Mutating an antibody Fv against a PqqD family protein

The target is a PqqD family protein from Knoellia sinensis: MMFRVPDSVAYDVIEADSDHGIGSQAGAAETVYLLSLPDGVPLVLSGMGAILWLLAAEGVTDVASAVASATGESVGSIEPLIRDYLESLVADGLLEHRPV

The starting heavy chain (HC) and light chain (LC), each numbered sequentially, are: VH: QVQLQQSGAELARPGASVKLSCKATGYTFTDYAIQWVKQRPGQGMEWIGAIAGRSGTTRYTQKFKGKATLTADKSSSTAFMQLRSLASEDSAVYYCARVPSWYTIDYTMYWGQGTTLTVSS VL: QAVVTQESALTTSPGETVTLTCRSSTGAVTGFYEVNWVQEKPDHLFTGLIGGTSNRNPGVPARFSGSLIGDKAALTITGAQTEDEAIYFCALSILGYSVFGGGTKLTVL

This is the structural model for those sequences.
Amino acid sequence: MMFRVPDSVAYDVIEADSDHGIGSQAGAAETVYLLSLPDGVPLVLSGMGAILWLLAAEGVTDVASAVASATGESVGSIEPLIRDYLESLVADGLLEHRPV
Amino acid sequence: QVQLQQSGAELARPGASVKLSCKATGYTFTDYAIQWVKQRPGQGMEWIGAIAGRSGTTRYTQKFKGKATLTADKSSSTAFMQLRSLASEDSAVYYCARVPSWYTIDYTMYWGQGTTLTVSS
Amino acid sequence: QAVVTQESALTTSPGETVTLTCRSSTGAVTGFYEVNWVQEKPDHLFTGLIGGTSNRNPGVPARFSGSLIGDKAALTITGAQTEDEAIYFCALSILGYSVFGGGTKLTVL
Repeated sequence: MMFRVPDSVAYDVIEADSDHGIGSQAGAAETVYLLSLPDGVPLVLSGMGAILWLLAAEGVTDVASAVASATGESVGSIEPLIRDYLESLVADGLLEHRPV
Repeated sequence: QVQLQQSGAELARPGASVKLSCKATGYTFTDYAIQWVKQRPGQGMEWIGAIAGRSGTTRYTQKFKGKATLTADKSSSTAFMQLRSLASEDSAVYYCARVPSWYTIDYTMYWGQGTTLTVSS
Repeated sequence: QAVVTQESALTTSPGETVTLTCRSSTGAVTGFYEVNWVQEKPDHLFTGLIGGTSNRNPGVPARFSGSLIGDKAALTITGAQTEDEAIYFCALSILGYSVFGGGTKLTVL
């Protein structure tokens, strides 16, 4: 299932600042700021939620497989969680399904 | 300052239901989730489930499916947990805690003061 | 239905560095999970220490740090103090689900 960012959603991606974080291998976390135009309030995604939104927004064909490869998790164990999360973002208007 | 104020102690009979509340102040309720945790004397903590403040989406540990029902009222910034078919093993202290959700960057966890439930036999 | 395992008890001395660990029954604790660390002091006083694996909560002393080490999540106390004597829980969380470990009783002698 492919996704895209709705035209009504603006976003910005902020990388974690190492000066504010504790030096760790996981310190390269990204933060995604989202705004539903014209009158929405800013929303913030972090952690795995931000990563999943970004992969979907970039048009990655199989988000679960990409995450499985990056983390060493099995696709079967994580795919239902990822699917439910991405569909919740669609329901909230922060992603939309892309026509095939 | 973030605060989670839980409802007062409950005394219930076996087979009854109880609804516990967790009132949130000091932050935007819809940007976070509320989790619920059970603690019995001398035991660790059991995660019951969580509810997302914006969507009302719920997650439950398998043990608590059918036992617990989580709801939220956005207008009052209050989360609720209903426990049904009460038995003596449901006697515990129940905590709510604010936890990160997919709509926030704040990793801070804030805890309510706990609600003691006693199920008399 | 993962089981999260922690050391049942650890003893340290003031000024020493101690590391508490958090292991998953399903395999390594990877970057797929978010790790939270919570301190319980007497009379059920819970304080969040670490969220998002490594992010120290506001007001938490700098001697507390969270990380992933090998296959496990870790809470490191660099220069332990007597007031750090407490029970420490880890929780592994992902996309709205969470599982707590059994807790580690830390004694500071």

All structures and binding outcomes here are computed predictions, not measurements.

Which way do LC F to L at position 32 and LC Y to E at position 97 shift predicted affinity?

Result: Sharply downward. In the parent sequence, the best design so far, LC F32 in CDR-L1 nestles among target M48, V67, T71, E73, I78 and I82, while LC Y97 in CDR-L3 rests on target L81. The mutant has no reliable pose. Losing a ring and adding charge could both hurt on this largely hydrophobic surface.

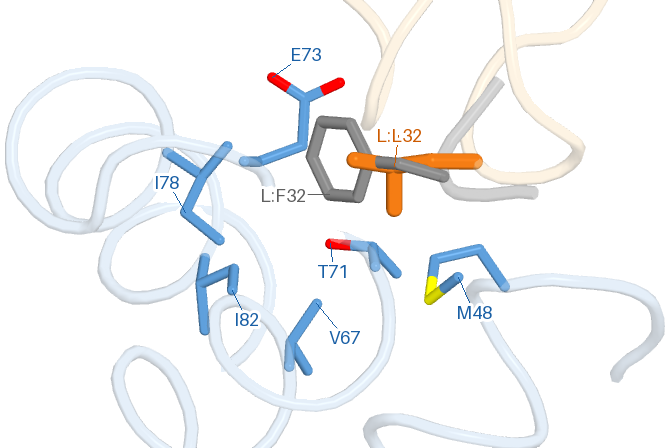
LC F to L at position 32 (old side chain gray, new orange), with target residues including M48, V67 and I78 in blue. Dashes in these pictures mark polar contacts in a single prediction; some don't hold up in repeat predictions, and the text doesn't count them.

Is modelled binding increased, decreased or unchanged by LC T to Y at position 30 and LC L to M at position 95?

Result: Decreased. LC T30 in CDR-L1 lies against target T71 and hydrogen-bonds to E73; LC L95 in CDR-L3 meets target L52, L81 and Y85. The new pose is uncertain, but tyrosine may be too long for that bond, and flexible methionine may fit less snugly than leucine.

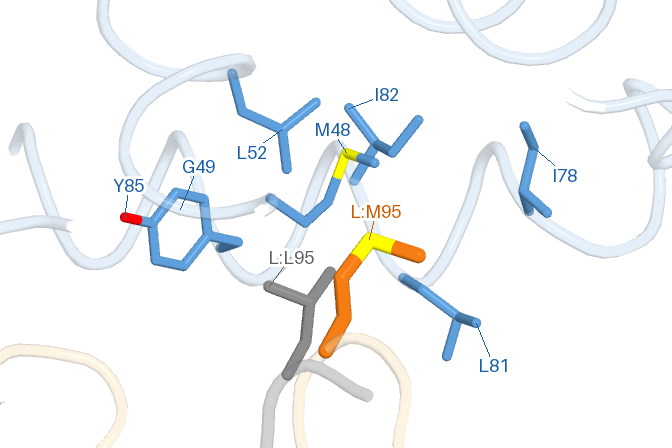
LC L to M at position 95, with target L52, L81 and Y85.

Is a design with HC S to K at position 55 and LC F to K at position 32 predicted to bind worse than the parent sequence?

Result: Yes, far worse. HC S55 in CDR-H2 only grazes target D92, so the likelier cause is putting a charge into the hydrophobic site of LC F32. No dependable pose emerges to check this.

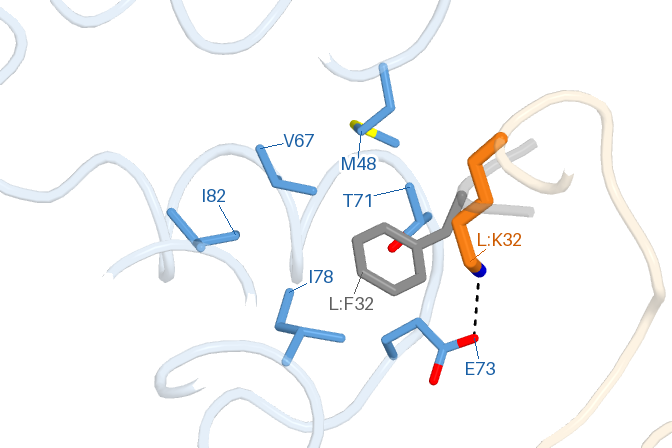
LC F to K at position 32, with target M48, V67 and E73.

After HC R to Y at position 54 and LC G to T at position 31, is the Fv expected to be a worse binder?

Result: No, it is expected to bind better, and both mutations join the parent sequence. In CDR-H2, HC Y54 keeps arginine's contact with target L43 and adds D92. In CDR-L1, LC T31 brushes target G23, A26 and T71 as well as M48, although LC T30 leaves T71. Either broader contact could help.

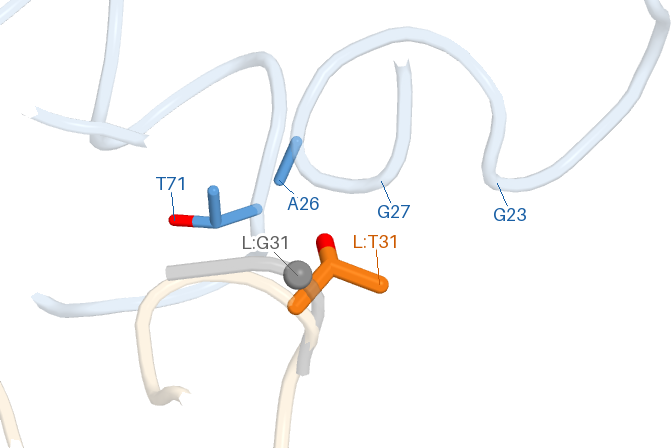
LC G to T at position 31, with target G23, A26 and T71.

Do LC T to I at position 30 and LC F to L at position 32 improve, impair or maintain modelled binding?

Result: They impair it severely, leaving no credible pose. Isoleucine lacks the hydroxyl that bonds to target E73, and leucine probably fills less of the site between target M48 and I78 than phenylalanine.

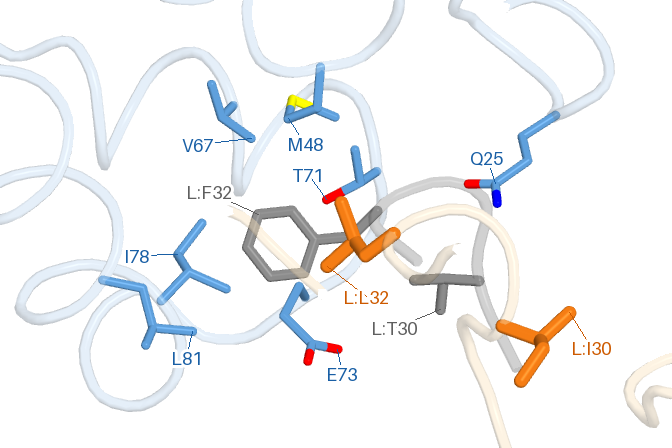
LC T to I at position 30 and F to L at position 32, with target M48, T71 and E73.

Are HC Y to G at position 103, LC F to P at position 32 and LC E to Y at position 34 predicted to be affinity-enhancing, affinity-reducing or affinity-neutral together?

Result: Strongly affinity-reducing. HC Y103 in CDR-H3 covers target L43, L45 and L94 and hydrogen-bonds to D92, whereas LC E34 in CDR-L1 only skims target G47 and M48. The mutant cannot be placed reliably; stripping two interface rings is a plausible cause.

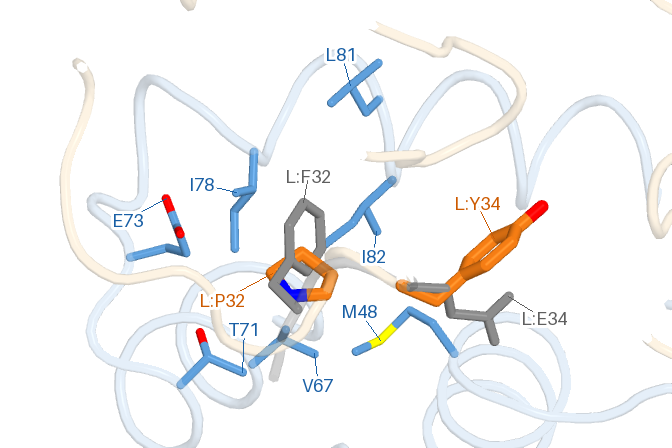
LC F to P at position 32 and E to Y at position 34, laid onto the parent's pose, with target M48, V67 and I78.

In which direction do HC Y to R at position 54 and HC V to S at position 99 move predicted affinity?

Result: Neither, and the parent sequence stays. HC R54 keeps target L43 but gives up D92, and HC position 99 in CDR-H3 has no lasting target contact either way. This suggests that the earlier gain owes more to LC T31, though no design isolates it.

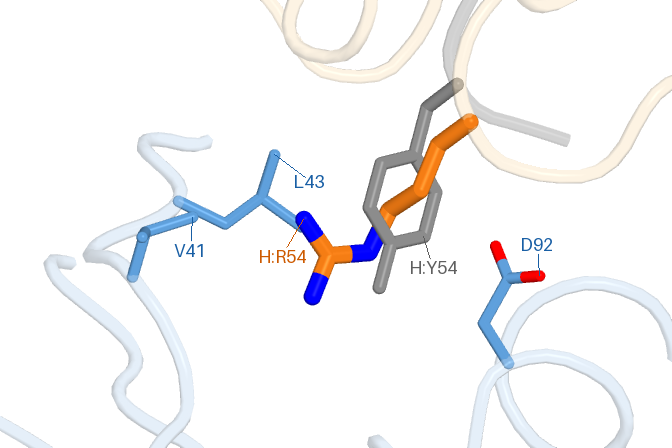
HC Y to R at position 54, with target V41, L43 and D92.

Classify modelled binding after HC R to V at position 59 and LC L to F at position 95 as increased, decreased or unchanged.

Result: Greatly decreased, with no trustworthy pose. HC R59 in CDR-H2 makes only glancing contact with target D84 and Y85. LC L95 packs against target L52, L81 and Y85, where a rigid ring may fit poorly. As with methionine, hydrophobicity alone seems insufficient.

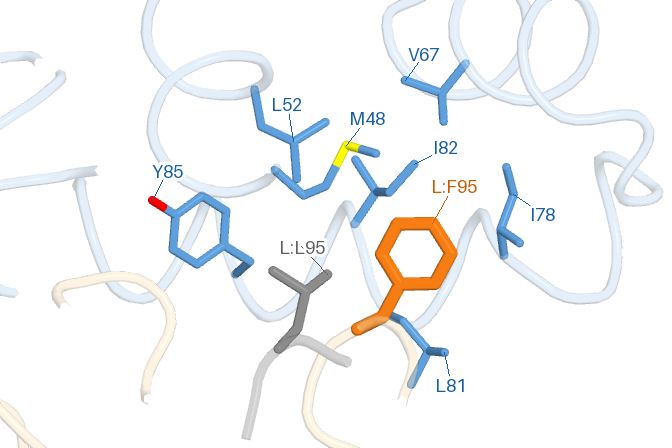
LC L to F at position 95, with target L52, L81 and Y85.

Is a design with HC Y to F at position 103 and LC T to I at position 31 predicted to bind worse than the parent sequence?

Result: Yes, worse. HC F103 loses tyrosine's packing and its hydrogen bond to target D92, merely brushing V44 and S46. LC I31 settles against target T71, but HC Y54 leaves target L43. The lost HC contacts may outweigh the LC gain.

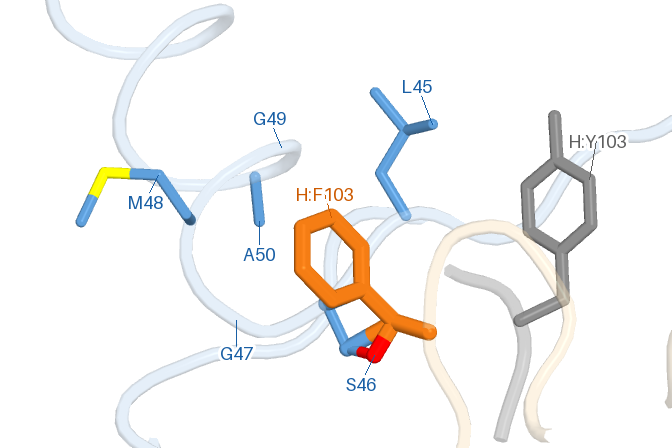
HC Y to F at position 103, with the old binder laid onto the new pose, near target L45 and S46.

After HC T to N at position 57 and HC Y to I at position 103, is the Fv expected to be a worse binder?

Result: No, it is expected to bind better, and both mutations are kept. HC N57 in CDR-H2 now grazes target D92. HC I103 also gives up tyrosine's contacts, only skimming target P42, L43 and V44, but neighbouring HC W102 gains target L89, L94 and a backbone hydrogen bond with V44. HC Y54 loses target L43, and HC T104 and I105 lose target S46. The smaller residue may let the tryptophan seat better, so the D92 bond appears replaceable.

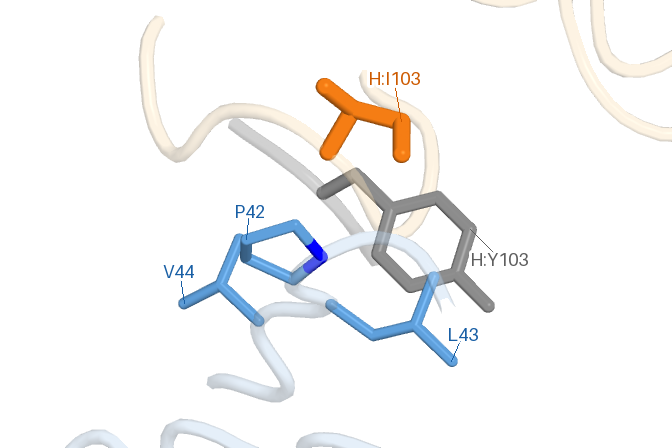
HC Y to I at position 103, with the old binder laid onto the new pose, near target P42, L43 and V44.

Do HC S to N at position 101 and LC F to V at position 32 improve, impair or maintain modelled binding?

Result: They impair it badly, and the pose becomes uncertain. HC S101 in CDR-H3 has only slight contact with target V44. More probably, valine is too short to span the site that LC F32 fills.

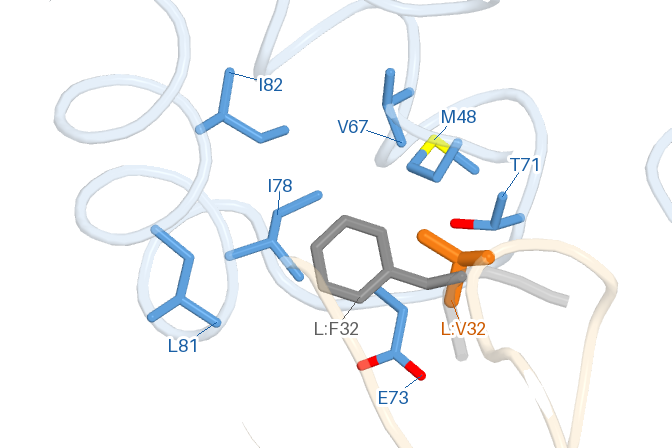
LC F to V at position 32, with target M48, V67 and I82.

Is pairing LC F to Y at position 32 with LC R to K at position 56 predicted to enhance affinity, reduce it or be neutral?

Result: About neutral, so neither is kept. LC position 56 in CDR-L2 makes no steady target contact. The pose shifts, with LC Y32 on target M48, I51 and T71. HC N57 gains a hydrogen bond to target D92, HC W102 gains target L43, and HC I103 gains target V41. Retaining a ring, helped by these contacts, may explain the tolerance.

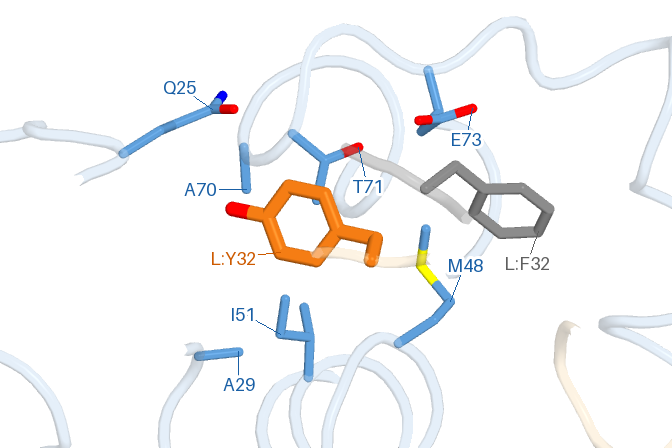
LC F to Y at position 32, with target M48, I51 and T71.

Which way does predicted affinity go with HC V to P at position 99, I to Y at position 103 and T to S at position 108?

Result: Steeply downward. In a shifted pose, HC Y103 takes target L45 and the V44 backbone bond, while HC W102 loses both, plus target Y85. The two rings may compete. The other mutations make no lasting target contact but could reshape CDR-H3, particularly the proline.

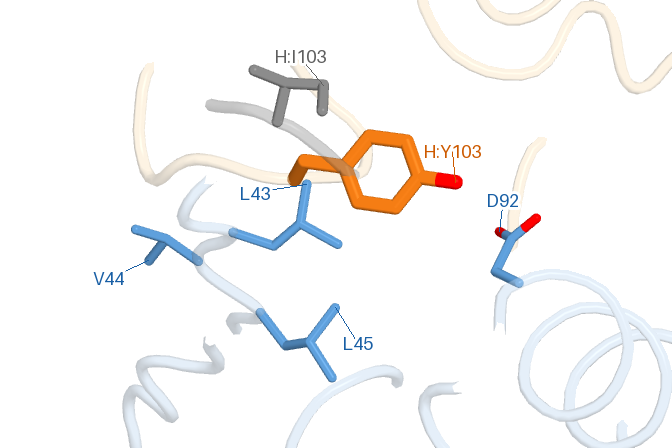
HC I to Y at position 103, with the old binder laid onto the new pose, near target V44 and L45.

Is modelled binding increased, decreased or unchanged by LC N to D at position 57 and LC I to V at position 94?

Result: Essentially unchanged, and the parent sequence stays. LC position 57 in CDR-L2 has no stable target contact. In CDR-L3, LC V94 still meets target M48, so isoleucine's extra carbon seems dispensable. LC F32 and L95 pick up target L81 without evident benefit.

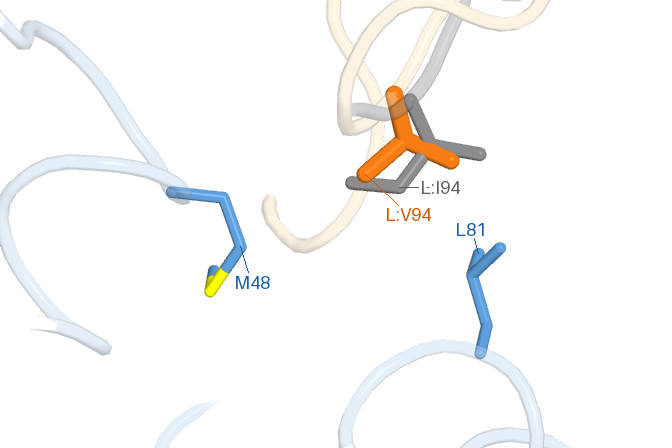
LC I to V at position 94, with target M48 and L81.

Is a design with HC Y to H at position 54, HC T to V at position 104 and LC P to L at position 58 predicted to bind worse than the parent sequence?

Result: No, better, and all three are kept. HC H54 rests on target V41 as tyrosine does, HC V104 grazes target V44 like threonine, and LC position 58 in CDR-L2 remains without steady contact. These contacts do not explain the gain, which may come from HC W102 reaching target L43 and HC I105 regaining target S46.

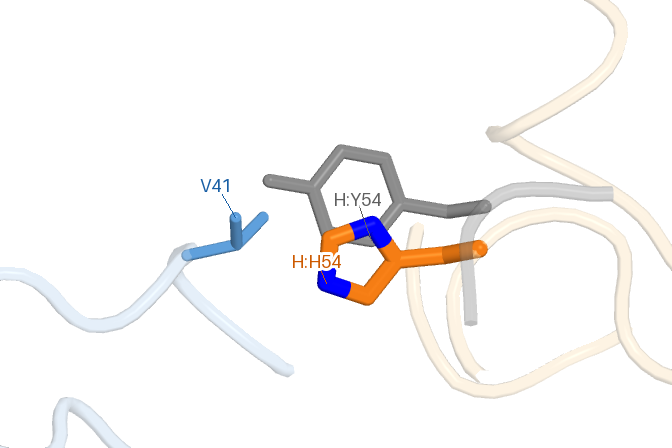
HC Y to H at position 54, with target V41.

The best design carries HC H54, N57, I103 and V104 with LC T31 and L58. Its interface is confidently modelled, and it is predicted to bind far better than the start: VH: QVQLQQSGAELARPGASVKLSCKATGYTFTDYAIQWVKQRPGQGMEWIGAIAGHSGNTRYTQKFKGKATLTADKSSSTAFMQLRSLASEDSAVYYCARVPSWIVIDYTMYWGQGTTLTVSS VL: QAVVTQESALTTSPGETVTLTCRSSTGAVTTFYEVNWVQEKPDHLFTGLIGGTSNRNLGVPARFSGSLIGDKAALTITGAQTEDEAIYFCALSILGYSVFGGGTKLTVL

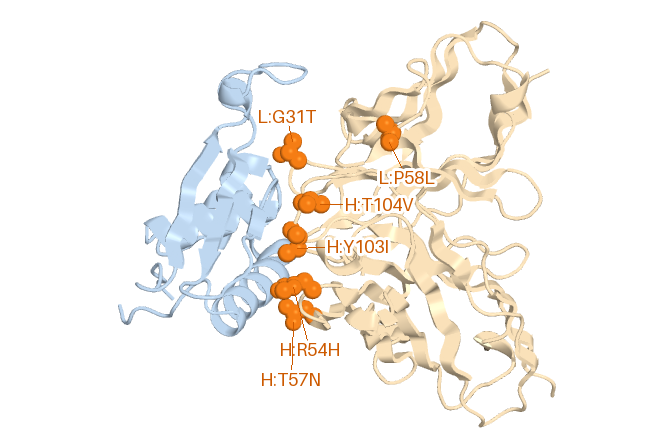
The whole final complex, with the target pale blue, the binder pale orange and side chains that differ from the start as orange spheres.

The predictions favor hydrophobic packing from both chains. HC W102 supplies a large ring against target L43, L45, Y85 and L89, plus a backbone bond to V44. It seems best served by isoleucine at HC position 103, with HC I105 covering target V44 and S46. HC position 54 is more permissive.

On the LC, they favor an aromatic ring at position 32 against target M48 and T71, leucine at 95 against target L52, L81 and Y85, isoleucine or valine at 94, and threonine at 30 to hydrogen-bond with target E73. Mutations always come in combination, so individual effects are inferred, but the apparent things to avoid are nonaromatic residues at LC position 32, replacing LC T30 or L95, and disturbing the seating of HC W102.